A helical surface that mixes exposed aromatic and aliphatic side chains with polar and charged ones poses a chemical problem: a binder must cover the greasy parts without stranding charges or hydrogen-bonding groups away from water. Here that surface belongs to UPF0147 protein QT00_C0002G0402, possibly just one domain of it, and the binder is a nanobody. Every structure and binding outcome below is computed, and nothing has been measured.

Target sequence: MCMQLVNNMEMDEINRLLDEINEDRTVPRNIRNLVQEAKNNLNGKQELPVRINSAISILDEVSNDSNIPIYSRTQIWNIVSMLEVMNERAKV

Starting nanobody: EVQLVESGGGLVQAGGSLRLSCAASGSTSGIEIMGWYRQAPGKQRVVVASISDEGVIWYSNSVKGRFTISRDNAKNTVYLQMNSLKPEDTAVYYCWLRIKGRGNYWGQGTQVTVSS

A model of the two together, with the target as the first chain:
């Protein structure tokens, strides 16, 4: 069986959503830098659960930042929930 | 102790409409966002539409302009009005919510099938 869970297709969608935040100039630079760090961790070389949990940790912190625009916070919550779905499939 | 009950799925011809409902009950304090995911065969569940506790509405590009999400806060119920349905909208639709510090909760899913 293919050891990946169609990760490229699912990961491509999540990466696209992260890029939308990174390209949004209404989002403060420090927040965009954290989102980029989360993206870098997600696409790194560690085991998939480690990559997913590392990204979720950063994004959860971002969602609590008082300077994040409320639309971007909603995007972050959508992204975190998608990552948690991917993480649940990896645990099986 | 969070329960989500979906209704409204079914079979419909392309161009038609369906309205999905989802009632949330139980320990629902602290909801950050509610909405709908869908899962087509062989694909990951993806968010289709969401509405935050601050009233911010988000749609995926694939449904924007055709789907409308709404919420009745008194009933803890979220709705998805699906118009101009296409065969590619065929999926199991899951009601979903996220509670701060606790993560995601899901309904059992309702099948939507759009025939050409």
């Amino acid at each position: 069986m293919c050891m990946q869970l169609v990760n490229n297709m699912e990961m491509d969608e999540i990466n696209r959503l992260l890029d939308e935040i990174n390209e949004d100039r209404t989002v403060p630079r420090n927040i965009r830098n954290l989102v980029q760090e989360a993206k870098n961790n997600l696409n790194g070389k560690q085991e998939l659960p480690v990559r997913i949990n590392s990204a979720i940790s950063i994004l959860d912190e971002v969602s609590n930042d008082s300077n994040i625009p409320i639309y971007s916070r909603t995007q972050i919550w959508n992204i975190v929930s998608m990552l948690e779905v991917m993480n649940e499939r990896a645990k099986v | 102790e969070v329960q989500l009950v979906e209704s409204g799925g079914g079979l419909v011809q392309a161009g038609g409409s369906l309205r999905l409902s989802c009632a949330a009950s139980g320990s629902t304090s602290g909801i950050e966002i509610m909405g709908w995911y869908r899962q087509a065969p062989g694909k990951q569940r993806v968010v289709v539409a969401s509405i935050s506790d601050e009233g911010v509405i988000w749609y995926s590009n694939s449904v924007k302009g055709r789907f409308t999400i709404s919420r009745d806060n008194a009933k803890n119920t979220v709705y998805l009005q699906m118009n101009s349905l296409k065969p590619e909208d065929t999926a199991v639709y899951y009601c979903w919510l996220r509670i701060k510090g606790r993560g995601n909760y899901w309904g059992q899913g309702t099948q939507v099938t759009v025939s050409s």

Numbering runs sequentially along each chain, without an antibody scheme. Mutations are always in the nanobody, and the residues they contact belong to the target. The starting design is the first lead.

## Mutant 1: W58D+N104Y

W58 in CDR2 only grazes the target's L17, Y71, T74 and N78, while N104 in CDR3 hydrogen-bonds to E84. The paired mutation is predicted to compromise affinity severely. No reliable pose emerges, so the cause is uncertain, but a charge beside largely nonpolar groups and a ring replacing a small hydrogen-bond donor are both plausible liabilities.

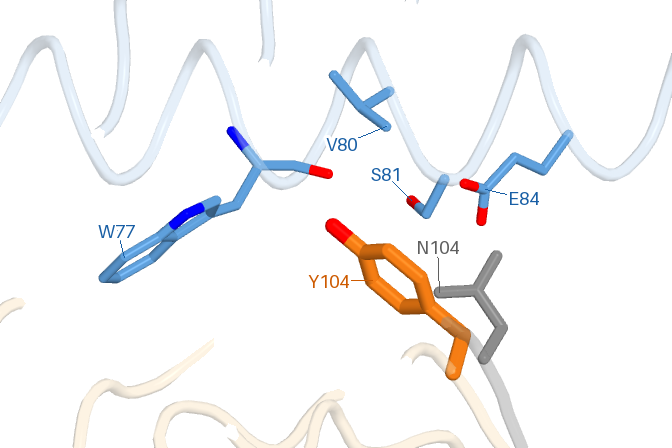
N104Y overlaid on the earlier pose near the target's W77, V80, S81 and E84, with the old side chain gray, the new one orange and target residues blue. These views use one predicted model apiece and draw its polar contacts as dashes; the text goes by what most predictions agree on, which may be fewer bonds.

## Mutant 2: D53W+W58I+G103H

In CDR2, D53 brushes the target's W77 and W58 makes its glancing contacts; G103 in CDR3 has no steady partner. Once these mutations are introduced, the nanobody becomes a tighter binder in the prediction, and this is the new lead. W53 packs against W77, I58 rests on Y71, T74 and Q75, and H103 stays free. The nanobody's R102 reaches D60, while its Y37 loses a hydrogen bond to the M82 backbone. Closer CDR2 packing probably helps, though no single mutation can be credited.

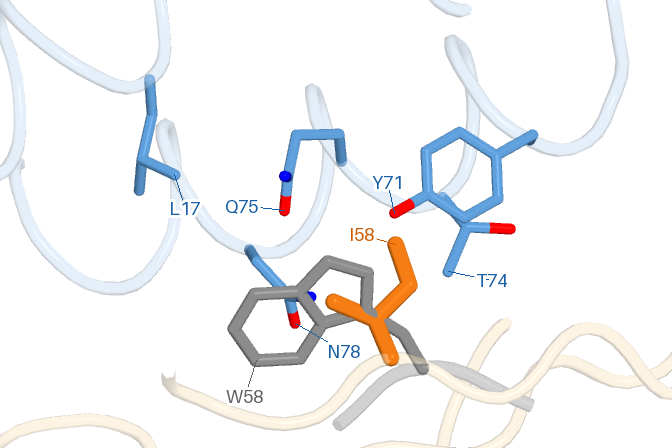
W58I with the target's L17, Y71, T74, Q75 and N78.

## Mutant 3: S50D+V56I+R98S

In CDR2, S50 hydrogen-bonds to the target's N78 and V56 sits against I70, Y71 and T74. R98 in CDR3 forms salt bridges with D60 and E84. This variant is expected to bind far less avidly than the current lead. It has no dependable pose; burying an aspartate while removing arginine's long side chain could be responsible.

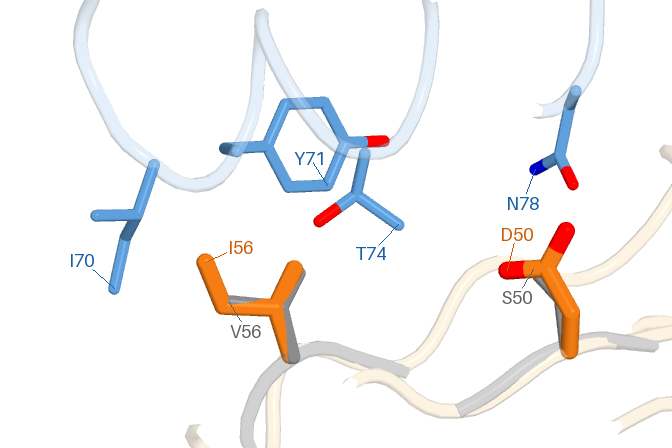
V56I and S50D overlaid on the earlier pose, with the target's I70, Y71, T74 and N78.

## Mutant 4: I33V+I58W

I33 in CDR1 leans on the target's W77, and I58 on Y71, T74 and Q75. The mutations compromise predicted affinity. V33 still reaches W77, but W58 trades packing for a hydrogen bond to Q75, and the nanobody's W96 loses its bond to S81. The large indole may fit here less well than isoleucine.

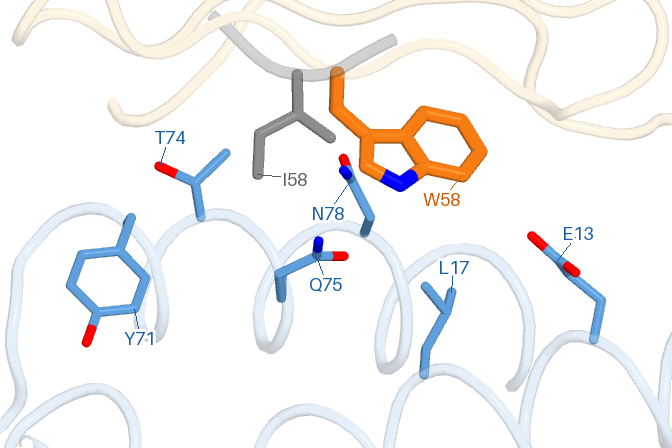
I58W with the target's Y71, T74, Q75 and N78.

## Mutant 5: I33G+S50N+I57V

I33 contacts the target's W77, S50 bonds to N78, and I57 in CDR2 skims Y71. With these mutations, the nanobody becomes a much weaker binder in the model. N50 keeps the bond, but G33 hardly reaches W77 and V57 has no stable contact. Although the framework gains contacts with N78 and S81, CDR2 loses packing on T74 and W77, suggesting that the loops sit less snugly.

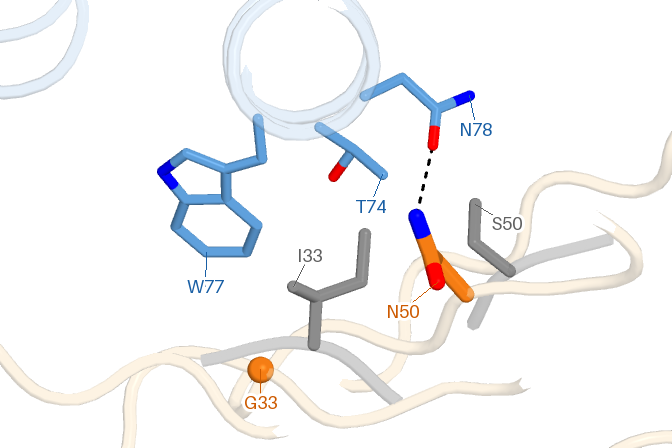
S50N and I33G with the target's T74, W77 and N78.

## Mutant 6: S52R+V56A

S52 in CDR2 lies against the target's T74, and V56 covers I70, Y71 and T74. The variant is predicted to bind far less avidly than the current lead. No convincing complex forms. Arginine may crowd a spot suited to serine, while alanine offers less nonpolar surface than valine.

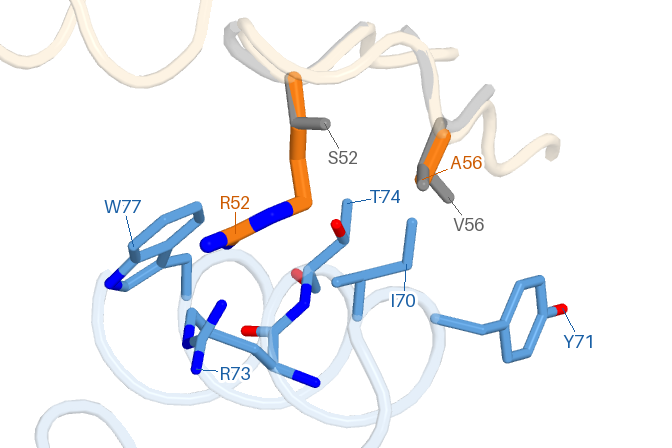
S52R and V56A overlaid on the earlier pose, with the target's I70, Y71, R73, T74 and W77.

## Mutant 7: R98F+H103R

R98 pairs with the target's D60 and E84, while H103 has no lasting contact. The mutations boost predicted affinity, and the mutant becomes the lead. F98 packs against W77, V80 and S81, and R103 just grazes E84. The nanobody's N104 switches from E84 to S81, bonding to its side chain and backbone, while W53 slips off W77. Together, these new contacts apparently outweigh the lost salt bridges, which are often worth little when exposed to water.

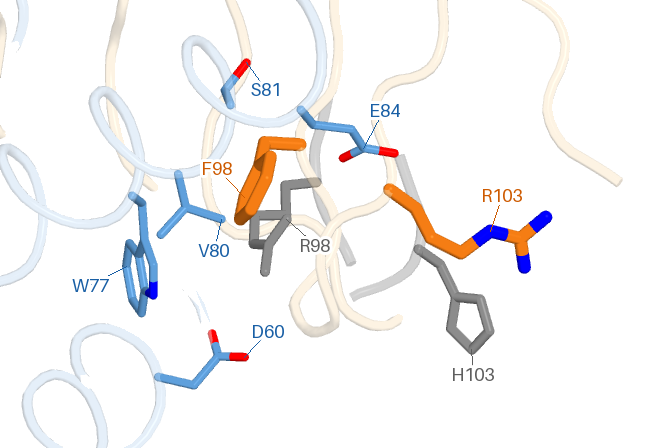
R98F and H103R with the target's D60, W77, V80, S81 and E84.

## Mutant 8: I33F+V56Y

I33 touches the target's W77, and V56 touches I70, Y71 and T74. Once both become aromatic, the nanobody is modelled as a much weaker binder. F33 spreads over T74, W77 and N78, and the nanobody's E32 pairs with R73. However, Y56 misses I70, I58 leaves Y71, and W96 and N104 lose hydrogen bonds to S81. The added bulk may push neighbors out of place.

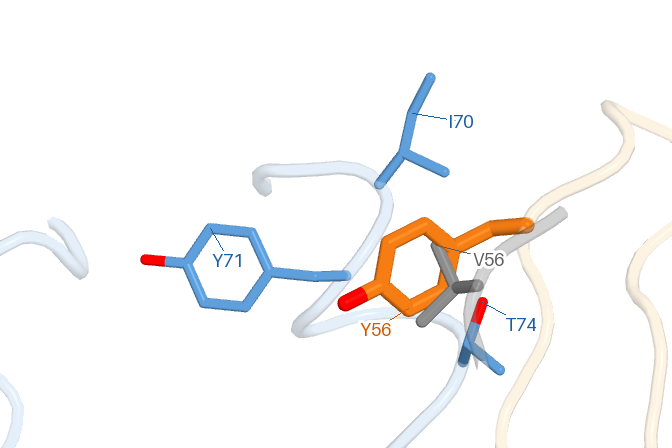
V56Y with the target's I70, Y71 and T74.

## Mutant 9: S52F+R102I

S52 meets the target's T74, while R102 in CDR3 lies along I56 and V80. This variant is expected to bind much less avidly than the current lead. Its pose is unresolved. As with arginine, a large residue at 52 may not fit, though R102I could also contribute.

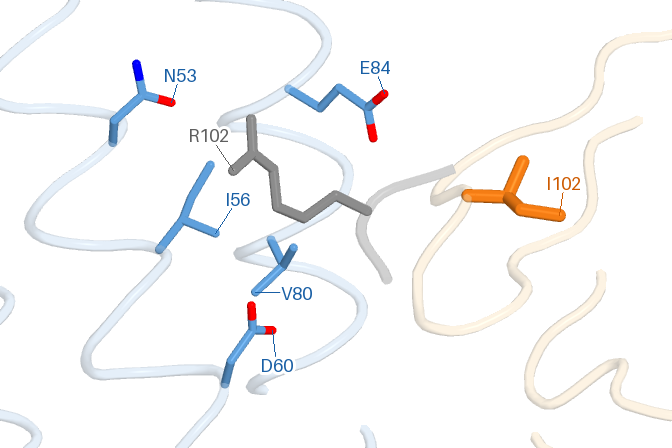
R102I overlaid on the earlier pose, with the target's I56, D60, V80 and E84.

## Mutant 10: F98R+N104S

F98 covers the target's W77, V80 and S81, and N104 hydrogen-bonds to S81. The mutations compromise computed affinity. R98 regains both salt bridges while touching W77 and V80, S104 bonds to E84, and the nanobody's E32 bonds to W77. Neither mutated residue holds S81 now, which may explain why these polar gains fall short.

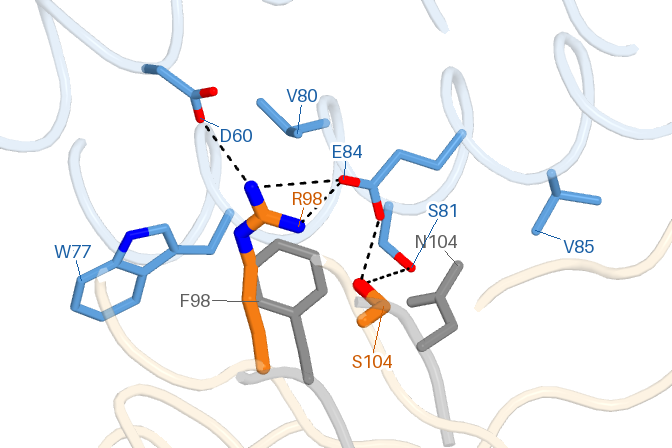
F98R and N104S with the target's D60, W77, V80, S81 and E84.

## Mutant 11: E32R+R102S

E32 in CDR1 rests on the target's W77, and R102 on I56 and V80. With these mutations, the nanobody becomes a tighter binder by prediction and takes over as lead. R32 keeps the W77 contact and forms a salt bridge with D60, which also accepts a hydrogen bond from S102. The nanobody's S52 now bonds to T74, and W53 returns to W77. Replacing an acid with a base near D60 plausibly helps.

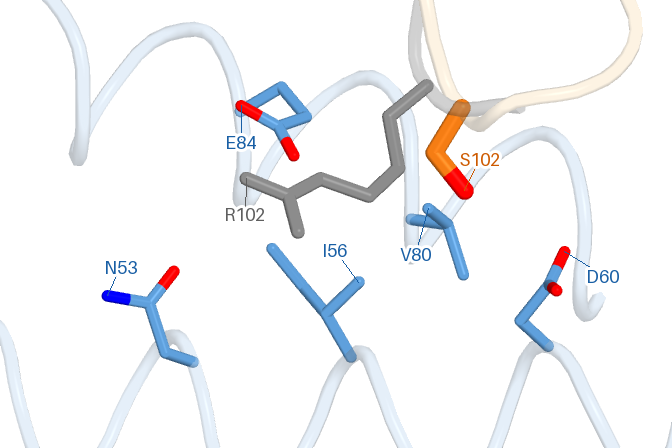
R102S with the target's I56, D60, V80 and E84.

## Mutant 12: E54Y+I58W+S102R

E54 in CDR2 touches the target's I70 and forms a salt bridge with R73, I58 contacts Y71, T74 and Q75, and S102 bonds to D60. The variant is predicted to bind far less avidly than the current lead. Without a trustworthy pose, the cost cannot be divided among the mutations.

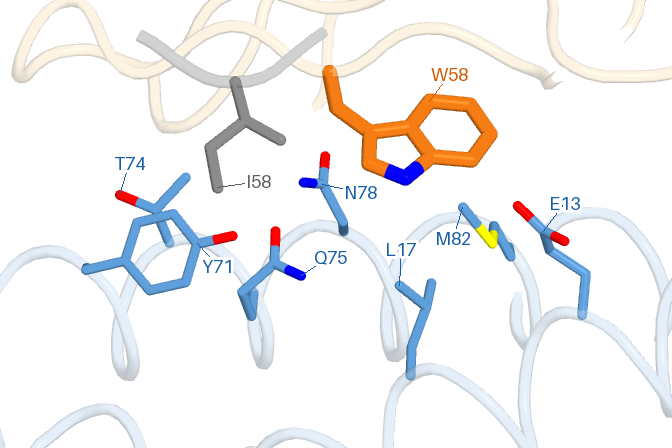
I58W with the target's Y71, T74, Q75 and N78.

## Mutant 13: I58P+S102D+N104D

I58 sits on the target's Y71, T74 and Q75, while S102 bonds to D60 and N104 to S81. These mutations sharply compromise predicted affinity. No settled pose is found. The new aspartates may repel D60 and E84, and proline may distort the strand leaving CDR2.

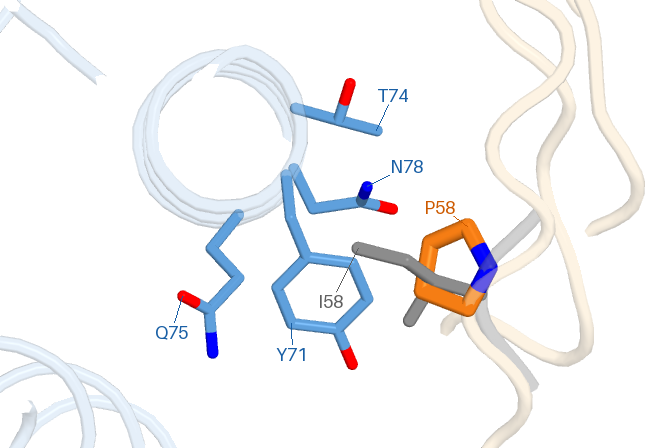
I58P overlaid on the earlier pose, with the target's Y71, T74, Q75 and N78.

## Mutant 14: E54Y+I58W

E54 again starts against the target's I70 and R73, and I58 against Y71, T74 and Q75. Once this pair is introduced, the nanobody is expected to be a far weaker binder. The pose is again uncertain, so the CDR2 changes of mutant 12 suffice for a large predicted loss without S102R.

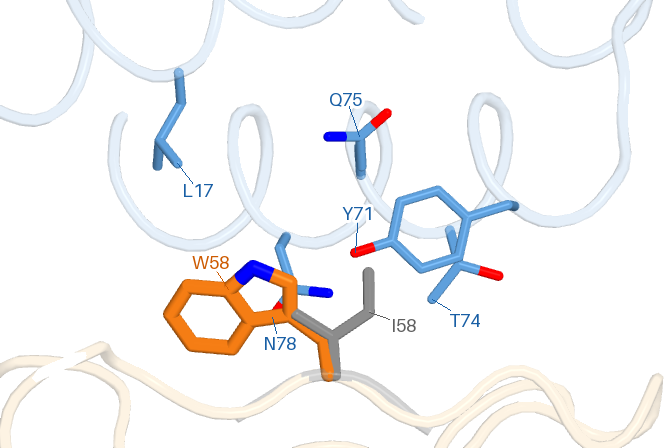
I58W overlaid on the earlier pose, with the target's L17, Y71, T74, Q75 and N78.

## Mutant 15: E54Y+F98R

E54 pairs with the target's R73 beside I70, and F98 contacts W77, V80 and S81. The variant is predicted to bind less avidly than the current lead. Y54 packs on I70, R73 and W77, with a hydrogen bond replacing the salt bridge. R98 touches S81 and pairs with E84, and S102 releases D60. Since Y54 can be accommodated here, W58 probably contributes to the larger loss in mutant 14.

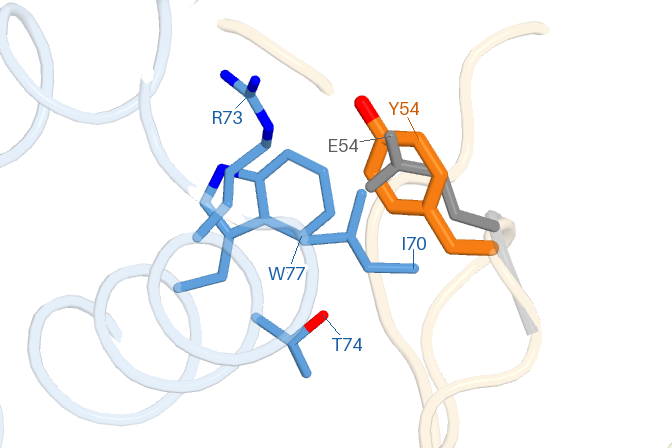
E54Y with the target's I70, R73, T74 and W77.

## Mutant 16: I33T+S50R

I33 lies on the target's W77, and S50 bonds to N78. The mutations greatly compromise modelled affinity. No credible pose remains. Threonine makes the W77 contact more polar, and arginine may be too long for serine's space.

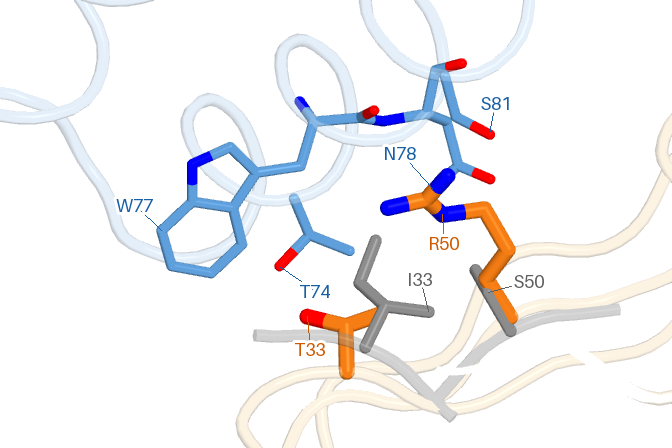
S50R and I33T overlaid on the earlier pose, with the target's T74, W77, N78 and S81.

## Mutant 17: F98R+S102R

F98 packs against the target's W77, V80 and S81, and S102 bonds to D60. With both turned to arginine, the nanobody is predicted to be neither a tighter nor a weaker binder, and the lead stays. R98 touches S81 and pairs with E84, while R102 finds no steady partner. The nanobody's R32 gains a bond to N64, S52 reaches W77 and N104 bonds to E84, but V47 leaves M82. Gains and losses seem to balance, so F98 and S102 are not indispensable.

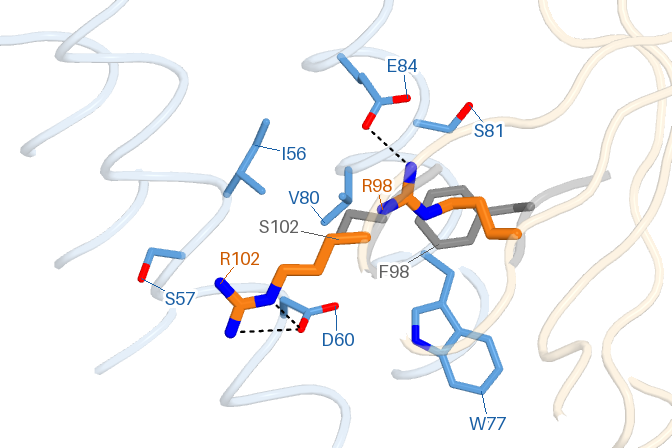
F98R and S102R with the target's D60, W77, V80, S81 and E84.

## The final design

Mutant 11 is the best overall, carrying E32R+D53W+W58I+R98F+R102S+G103R relative to the start. It has a confidently modelled interface and is predicted to bind far better than the starting design.

Final nanobody: EVQLVESGGGLVQAGGSLRLSCAASGSTSGIRIMGWYRQAPGKQRVVVASISWEGVIIYSNSVKGRFTISRDNAKNTVYLQMNSLKPEDTAVYYCWLFIKGSRNYWGQGTQVTVSS

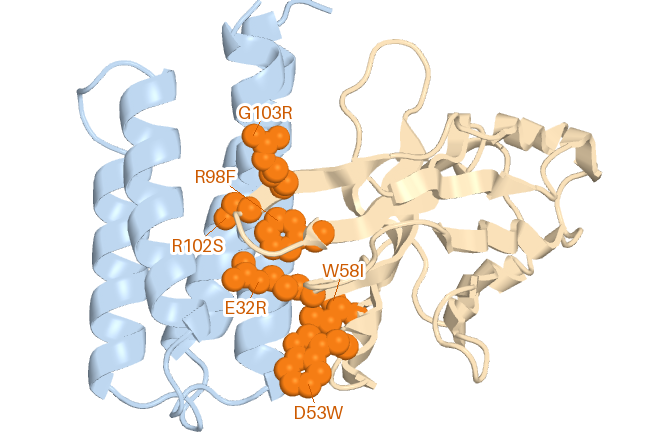
The final complex, with the target pale blue, the nanobody pale orange and side chains that differ from the start as orange spheres.

## What this target wants

The predictions favor surrounding the target's W77 with packing side chains: the nanobody's R32, I33, W53 and F98. Arginine can serve at 98 in some settings. Over the target's I70, Y71, T74 and Q75, they favor the compact, branched V56 and I58.

The favored polar contacts, nanobody first, are S50 to N78, S52 to T74, E54 to R73, R32 and S102 to D60, and Y37, W96 and N104 to S81. The framework's Q44, V47 and W106 extend the interface over the target's V6, R89, M82 and V85.

Because mutations always come in groups, the cautions are inferences. The predictions discourage larger or charged residues at 50 and 52, aromatic bulk at 56 and 58, replacing I33 or E54, and adding acids near the target's D60 and E84.